The target is a bacterial thiamine-binding protein domain-containing protein.

Target sequence: MIEVEVAITPIGTGSTSTSDFIAESEKVLKKYPNLNHKLTAMATEIEGSDLNEVFEAIKEMHLSQFKKGAKRIDTTIVIDDRRDKNTNLSEMVESVFKKM

Starting minibinder: SLTARLDTDAEEEEEDGEGEEGIPALLQLIDENGNVLVAENVSLNDAFIMMMIYAALRQARSEEDLDRVVAEYRDEMPAHLRFMAPYLAQ

Modelled complex:
């Protein structure tokens, strides 16, 4: 399972109704019934087994803000990463180079 | 945890056929120690591909997992790794 916290901040909206922008992004998640999700005061929590599905949902949530009228969007994604392995990222990337 | 920050600006209204996914984005990937792993201006689509590749690599537990990541992102991997190269040996 992959768990993420997503905070999307629309900028340049003109309107003070942030709840409309939040509602739009949460509406996207209805299209992804395999993802567990929960809106909190600080972020939307998303949990899924397919990394591609999780990030496709986030991309659509991000883009929905433009369609709703935002001129700039600042999105923060915190990916819950299990730390029970001692392999650093540089070594992983070098291993990937060798496999290509 | 891995933190990704994505900042996109839609101030350019010229439509040259690229649409929303061609919007320039500033992508930052930051590890749990605060080290900046990536800080690049890329297209929005490339930013999401890079985030997915990084997340997949950080979740890998075995060589078999790395094989799956390579197979999944084979076409995107050379471009993504090119953006990572300045940060890999640090």
């Amino acid at each position: 399972m992959i768990e993420v916290e997503v905070a999307i901040t629309p900028i340049g909206t003109g309107s003070t109704s942030t709840s409309d922008f939040i509602a739009e992004s949460e509406k996207v998640l209805k299209k992804y019934p395999n993802l567990n999700h929960k809106l909190t005061a600080m972020a939307t929590e998303i949990e899924g087994s397919d990394l591609n599905e999780v990030f496709e949902a986030i991309k659509e949530m991000h883009l929905s803000q433009f369609k709703k009228g935002a001129k700039r969007i600042d999105t923060t994604i915190v990916i819950d990463d299990r730390r029970d392995k001692n392999t650093n990222l540089s070594e992983m990337v070098e291993s990937v180079f060798k496999k290509m | 945890s891995l933190t990704a920050r994505l900042d996109t600006d839609a101030e350019e209204e010229e439509e040259d056929g690229e649409g929303e996914e061609g919007i320039p984005a500033l992508l930052q990937l930051i590890d749990e120690n605060g080290n900046v792993l990536v800080a690049e201006n890329v297209s929005l689509n490339d930013a999401f591909i890079m985030m997915m590749i990084y997340a997949a690599l950080r979740q890998a537990r075995s060589e078999e997992d790395l094989d799956r990541v390579v197979a999944e992102y084979r076409d995107e991997m050379p471009a993504h790794l090119r953006f990572m190269a300045p940060y890999l040996a640090q």

All structures, and all judgments of whether a swap helps or harms binding, are computed rather than measured.

Due to the binder swaps R5Q and N45Y, the predicted interaction is undermined. On the binder's strand, position 5 trades a salt bridge with target D74 for hydrogen bonds to D74 and T76. In its first helix, position 45 gives up a hydrogen bond to target K59 and rests against F55. The pose also shifts, and neither swap can be blamed alone. The starting design remains the reference, the best so far and the basis for further swaps.

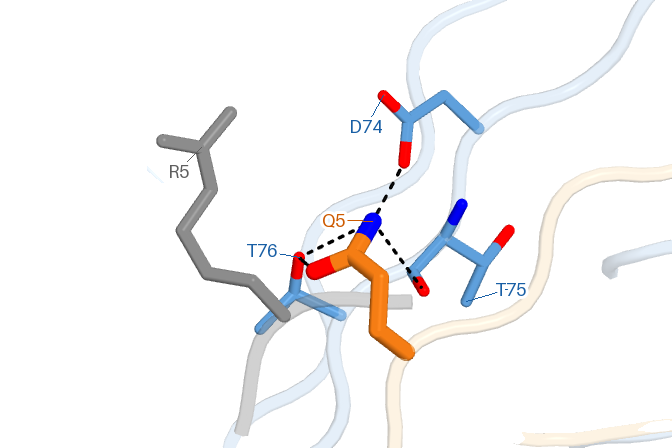
R5Q beside target D74, T75 and T76, with the old side chain gray, the new one orange and target residues blue. Each close-up shows one of several predicted models, with close polar atoms joined by dashes; only those that persist from model to model count as bonds in the text.

F48G with A89G weakens modelled binding. Binder F48, in the first helix, lies against target F55, I58 and K59, and glycine keeps none of these contacts. Binder A89, in the second helix, only grazed target S90, so the missing ring is the likelier cause, though either glycine could destabilize its helix.

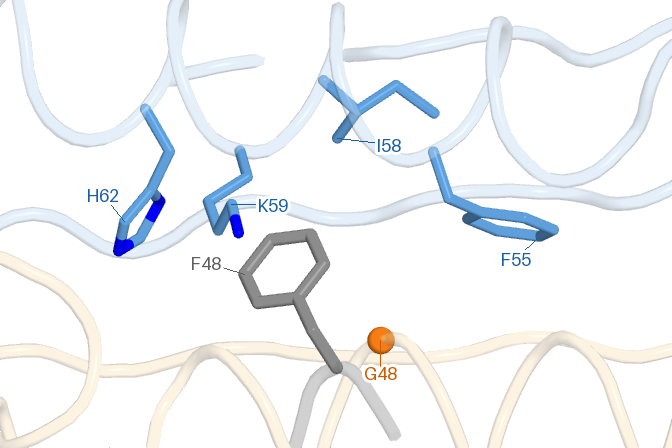
F48G with target F55, I58, K59 and H62.

The G22D and L44V design, modelled with the target, seems no different as a binder. Loop position 22 has no lasting target contact in either form. In the first helix, valine keeps leucine's contact with target L63 and adds K59, suggesting that a smaller hydrophobic group suffices. Neither swap is kept.

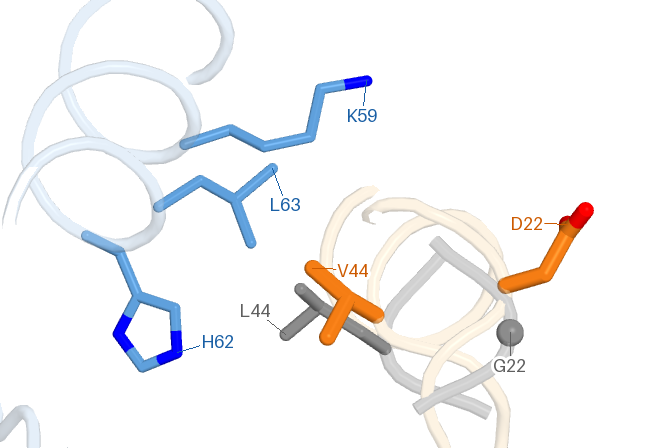
L44V and G22D with target K59, H62 and L63.

D7Y and E72H give a binder predicted to be on par with the reference. Strand position 7 loses a salt bridge to target R72 but also stops placing a negative charge beside D74, against which the tyrosine now lies. These effects may cancel, especially as binder D9 takes over the bridge. Position 72, in the binder's second helix, still hydrogen-bonds to target N52. The reference stands.

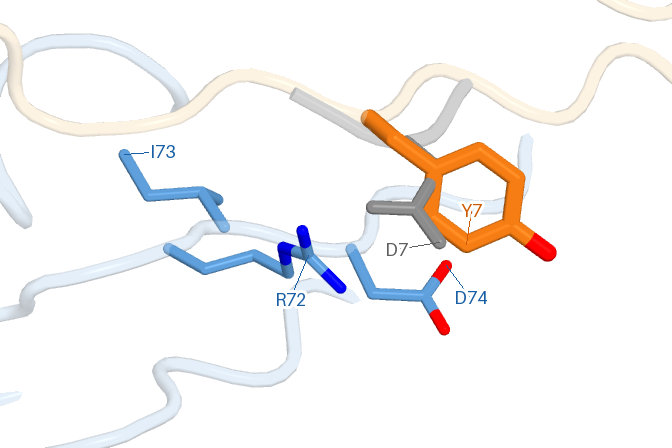
D7Y with target R72, I73 and D74.

Binding after A4I is predicted to be stronger, and this design becomes the reference. The strand residue keeps its backbone hydrogen bond to target I77. Elsewhere, binder T3, Y54 and L57 gain contacts with target V78, I79 and V93 respectively, while binder L2 and E63 lose contacts. Isoleucine favors strand geometry and may steady the pairing, though its own contacts do not explain the gain.

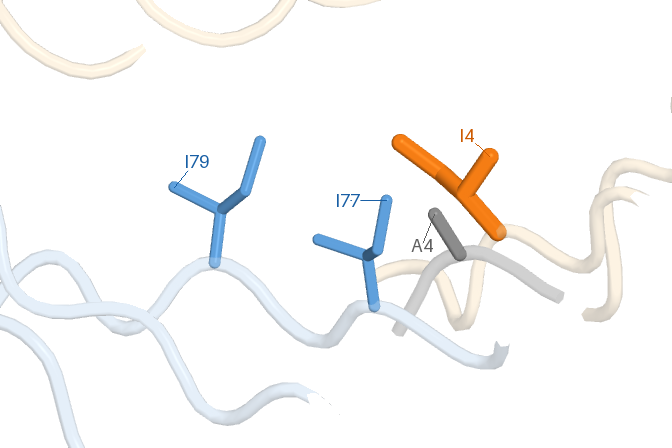
A4I with target I77 and I79.

With A10M, Y54F and A56L, the computed interaction suffers. Binder loop residue M10 retains target F66 and a backbone bond to K71, but no longer nestles against that lysine. In the first helix, position 54 loses target I79, while position 56 settles against L51. The added hydrophobic bulk may not repay the lost contacts, and all three swaps are dropped.

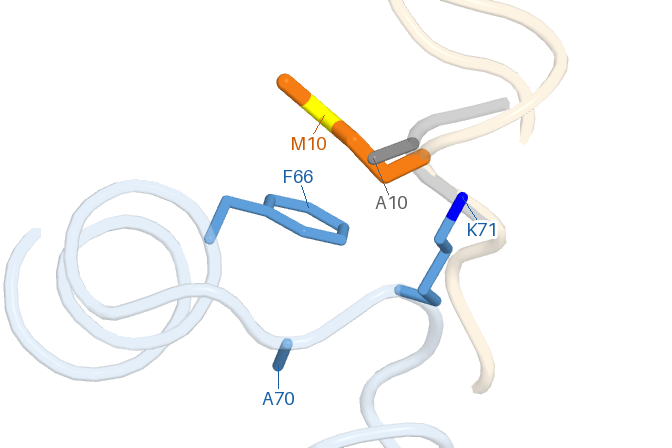
A10M with target F66, A70 and K71.

V70M with P86N, both in the second helix, lowers predicted affinity. Methionine touches target V96 and M100 just as valine did, and position 86 loses only a glancing contact with target E94. These local changes explain little, although binder Y54 and L57 also lose hydrophobic contacts. The reference is unchanged.

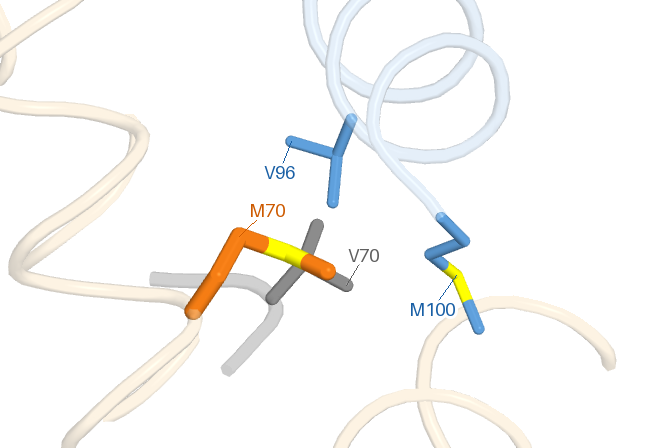
V70M with target V96 and M100.

The F48W and L57M design appears to be a weaker binder in the model and is set aside. In the first helix, tryptophan keeps target F55, I58 and K59 and adds a hydrogen bond to the F55 backbone. Methionine keeps target V93 and F97 and adds V96. The contacts do not account for the decline: touching more need not mean fitting better.

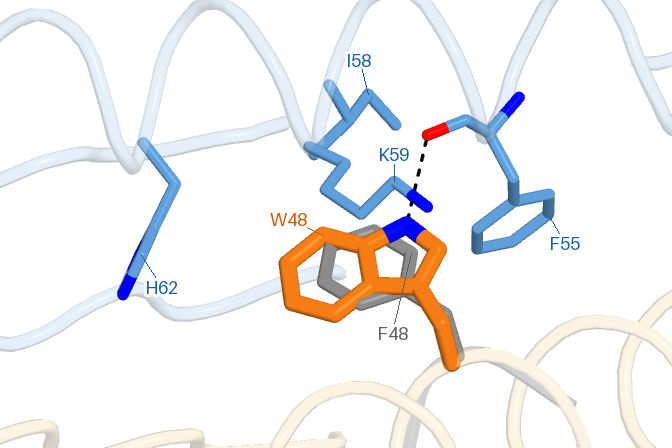
F48W with target F55, I58, K59 and H62.

R5E leaves the binder likely level with the reference in computed affinity. The strand's salt bridge to target D74 becomes a pairing of like charges, which would normally be unfavorable. Because this swap comes alone, it suggests that the bridge contributes little. R5 is retained.

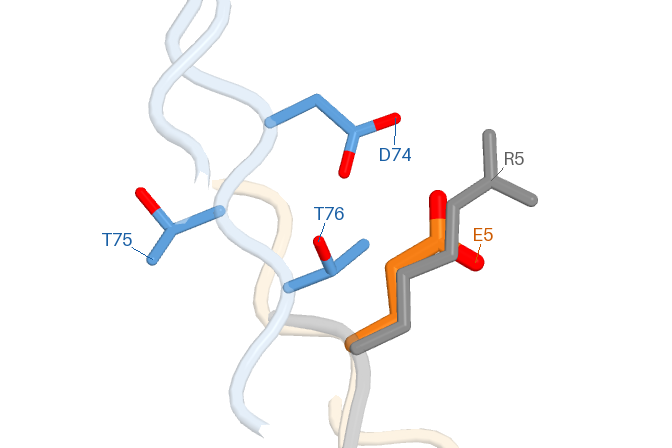
R5E with target D74, T75 and T76.

Binding after L6H and E11Y is predicted to be far weaker. Histidine hydrogen-bonds to target H62, but its backbone pairs with target I73 where leucine paired with T75, and binder T8 loses its own bond to H62. Loop position 11 loses only a faint contact with target K71. A slipped strand register is therefore a plausible cause. Both swaps are discarded.

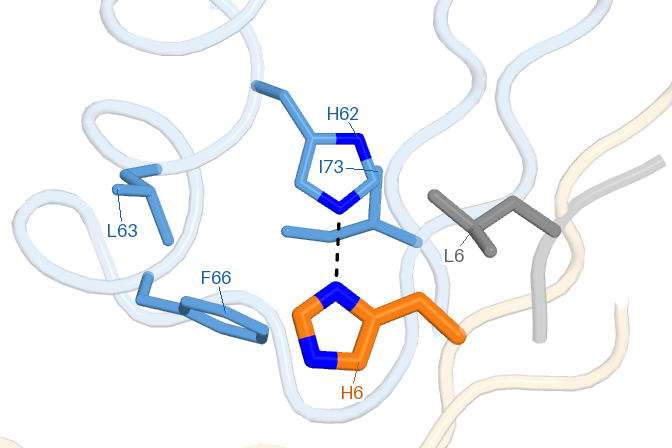
L6H with target H62, L63, F66 and I73, the old binder superimposed on the new pose.

Due to A10L and E20L, the modelled interaction is reinforced, and both loop swaps join A4I in the reference. Binder L10 keeps the contact with target F66 and the backbone bond to K71. Binder L20 sits against target L63, which glutamate only brushed. Covering that hydrophobic side chain with another may explain the gain, although neither swap is tested alone.

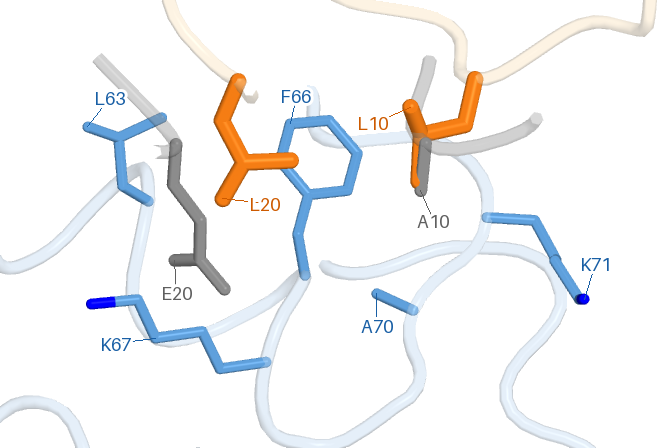
A10L and E20L with target L63, F66 and K71.

T8S with E63Q is expected to weaken binding, so the reference stays. On the strand, serine preserves threonine's hydrogen bond to target H62, its contact with F66 and its backbone pairing with I73. Binder position 63, in the second helix, goes from no stable contact to skimming target M92. Neither change explains much, though binder I4 and M50 lose hydrophobic contacts elsewhere.

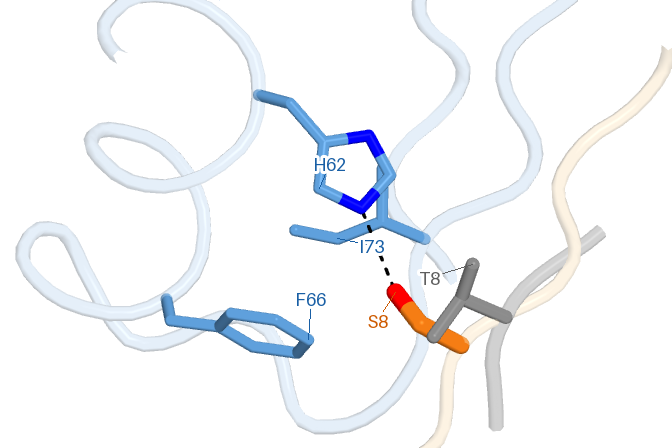
T8S with target H62, F66 and I73.

The T8S, A71E and R82E design, modelled in complex, is seemingly a stronger binder, and all three swaps enter the reference. Serine again keeps threonine's contacts. In the binder's second helix, position 71 stays clear of the target, while position 82 loses hydrogen bonds to the backbone of target F97 and M100. Binder L6 and F48 gain contact with target H62, so the benefit may be indirect. T8S has now accompanied both a loss and a gain and cannot take the credit itself.

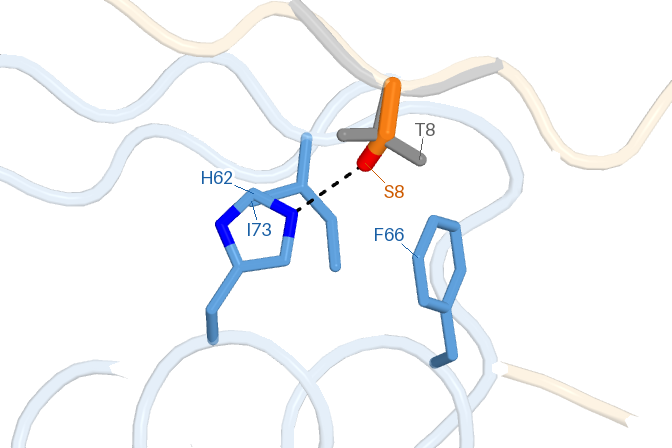
T8S alongside target H62, F66 and I73.

E11Q and Q59M make a binder predicted to be far poorer than the reference, and are not kept. Binder Q59, in the first helix, hydrogen-bonds to target D50, N52 and the backbone of L51. Methionine touches target I2 and L51 but cannot replace that polar network, a likely source of the drop. Loop position 11 also lets go of target K71, which may contribute.

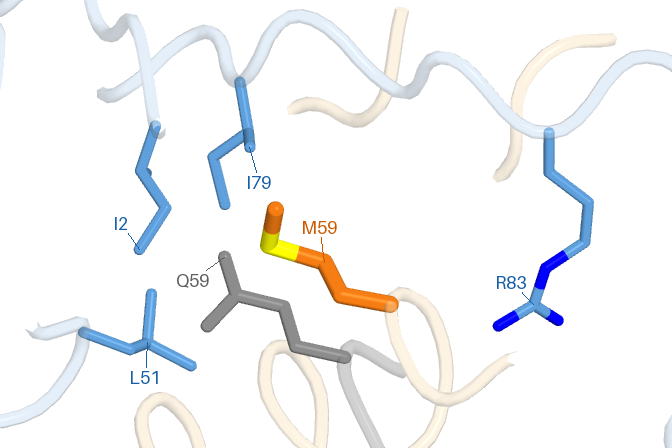
Q59M with target I2, L51, I79 and R83, the old binder superimposed on the new pose.

Binding after R5F and R58N is computed to be much weaker, leaving the reference in place. Phenylalanine trades the bridge to target D74 for contact with T76. In the first helix, the short asparagine loses arginine's hydrogen bond to the backbone of target D80. Since R5E was tolerated, suspicion falls on position 58, although a ring at position 5 could carry its own cost.

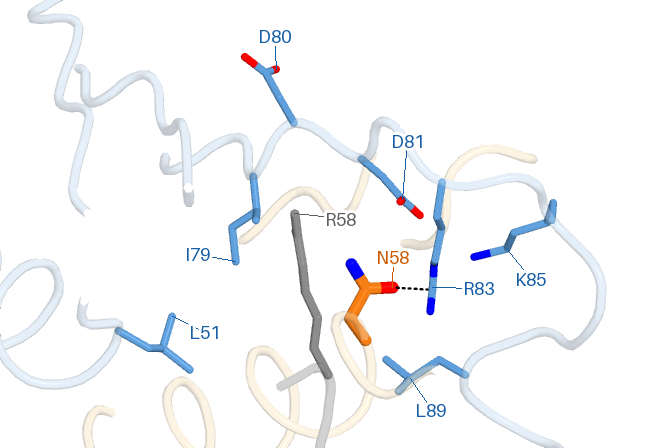
R58N with target D80, D81, K85 and L89.

Due to S8I, L10E and R58S, the predicted interaction is severely undermined. Isoleucine keeps the strand's backbone pairing but cannot hydrogen-bond to target H62. Glutamate loses both target F66 and the backbone bond to K71, and serine no longer reaches target D80. Any of these could matter, though shortening binder R58 again coincides with a large drop. None is carried forward.

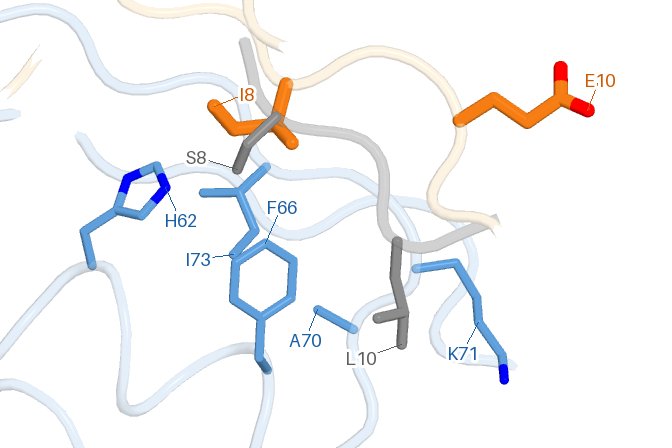
S8I and L10E with target H62, F66, K71 and I73.

The best design overall carries A4I, T8S, A10L, E20L, A71E and R82E, and is predicted to bind far better than the start, with a confidently modelled interface.

Final sequence: SLTIRLDSDLEEEEEDGEGLEGIPALLQLIDENGNVLVAENVSLNDAFIMMMIYAALRQARSEEDLDRVVEEYRDEMPAHLEFMAPYLAQ

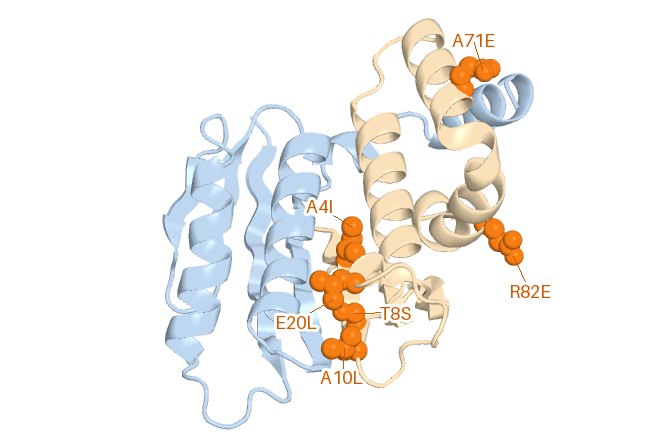
The whole final complex, with the target pale blue, the binder pale orange and side chains that differ from the start as orange spheres.

The predictions favor a binder whose positions 2, 4, 6, 8 and 10 pair in register with the backbone of target I79, I77, T75, I73 and K71. Along that stretch, the preferred design has isoleucine at 4, leucine at 6 and a small hydroxyl side chain at 8 for target H62. Leucines at binder positions 10 and 20 cover target F66 and L63. The first helix fares best with phenylalanine at 48, a long arginine at 58 to reach target D80, and glutamine at 59 for the polar groups around target D50 and N52. The second helix lays V70 and M77 against target V96 and M100.

Binder positions 5, 7, 22, 44 and 72 each tolerate at least one substitution. The changes to avoid, bearing in mind that each came with other swaps, are histidine at 6, a charge at 10, glycine or tryptophan at 48, and anything that removes the side-chain hydrogen bonds at 8, 58 or 59.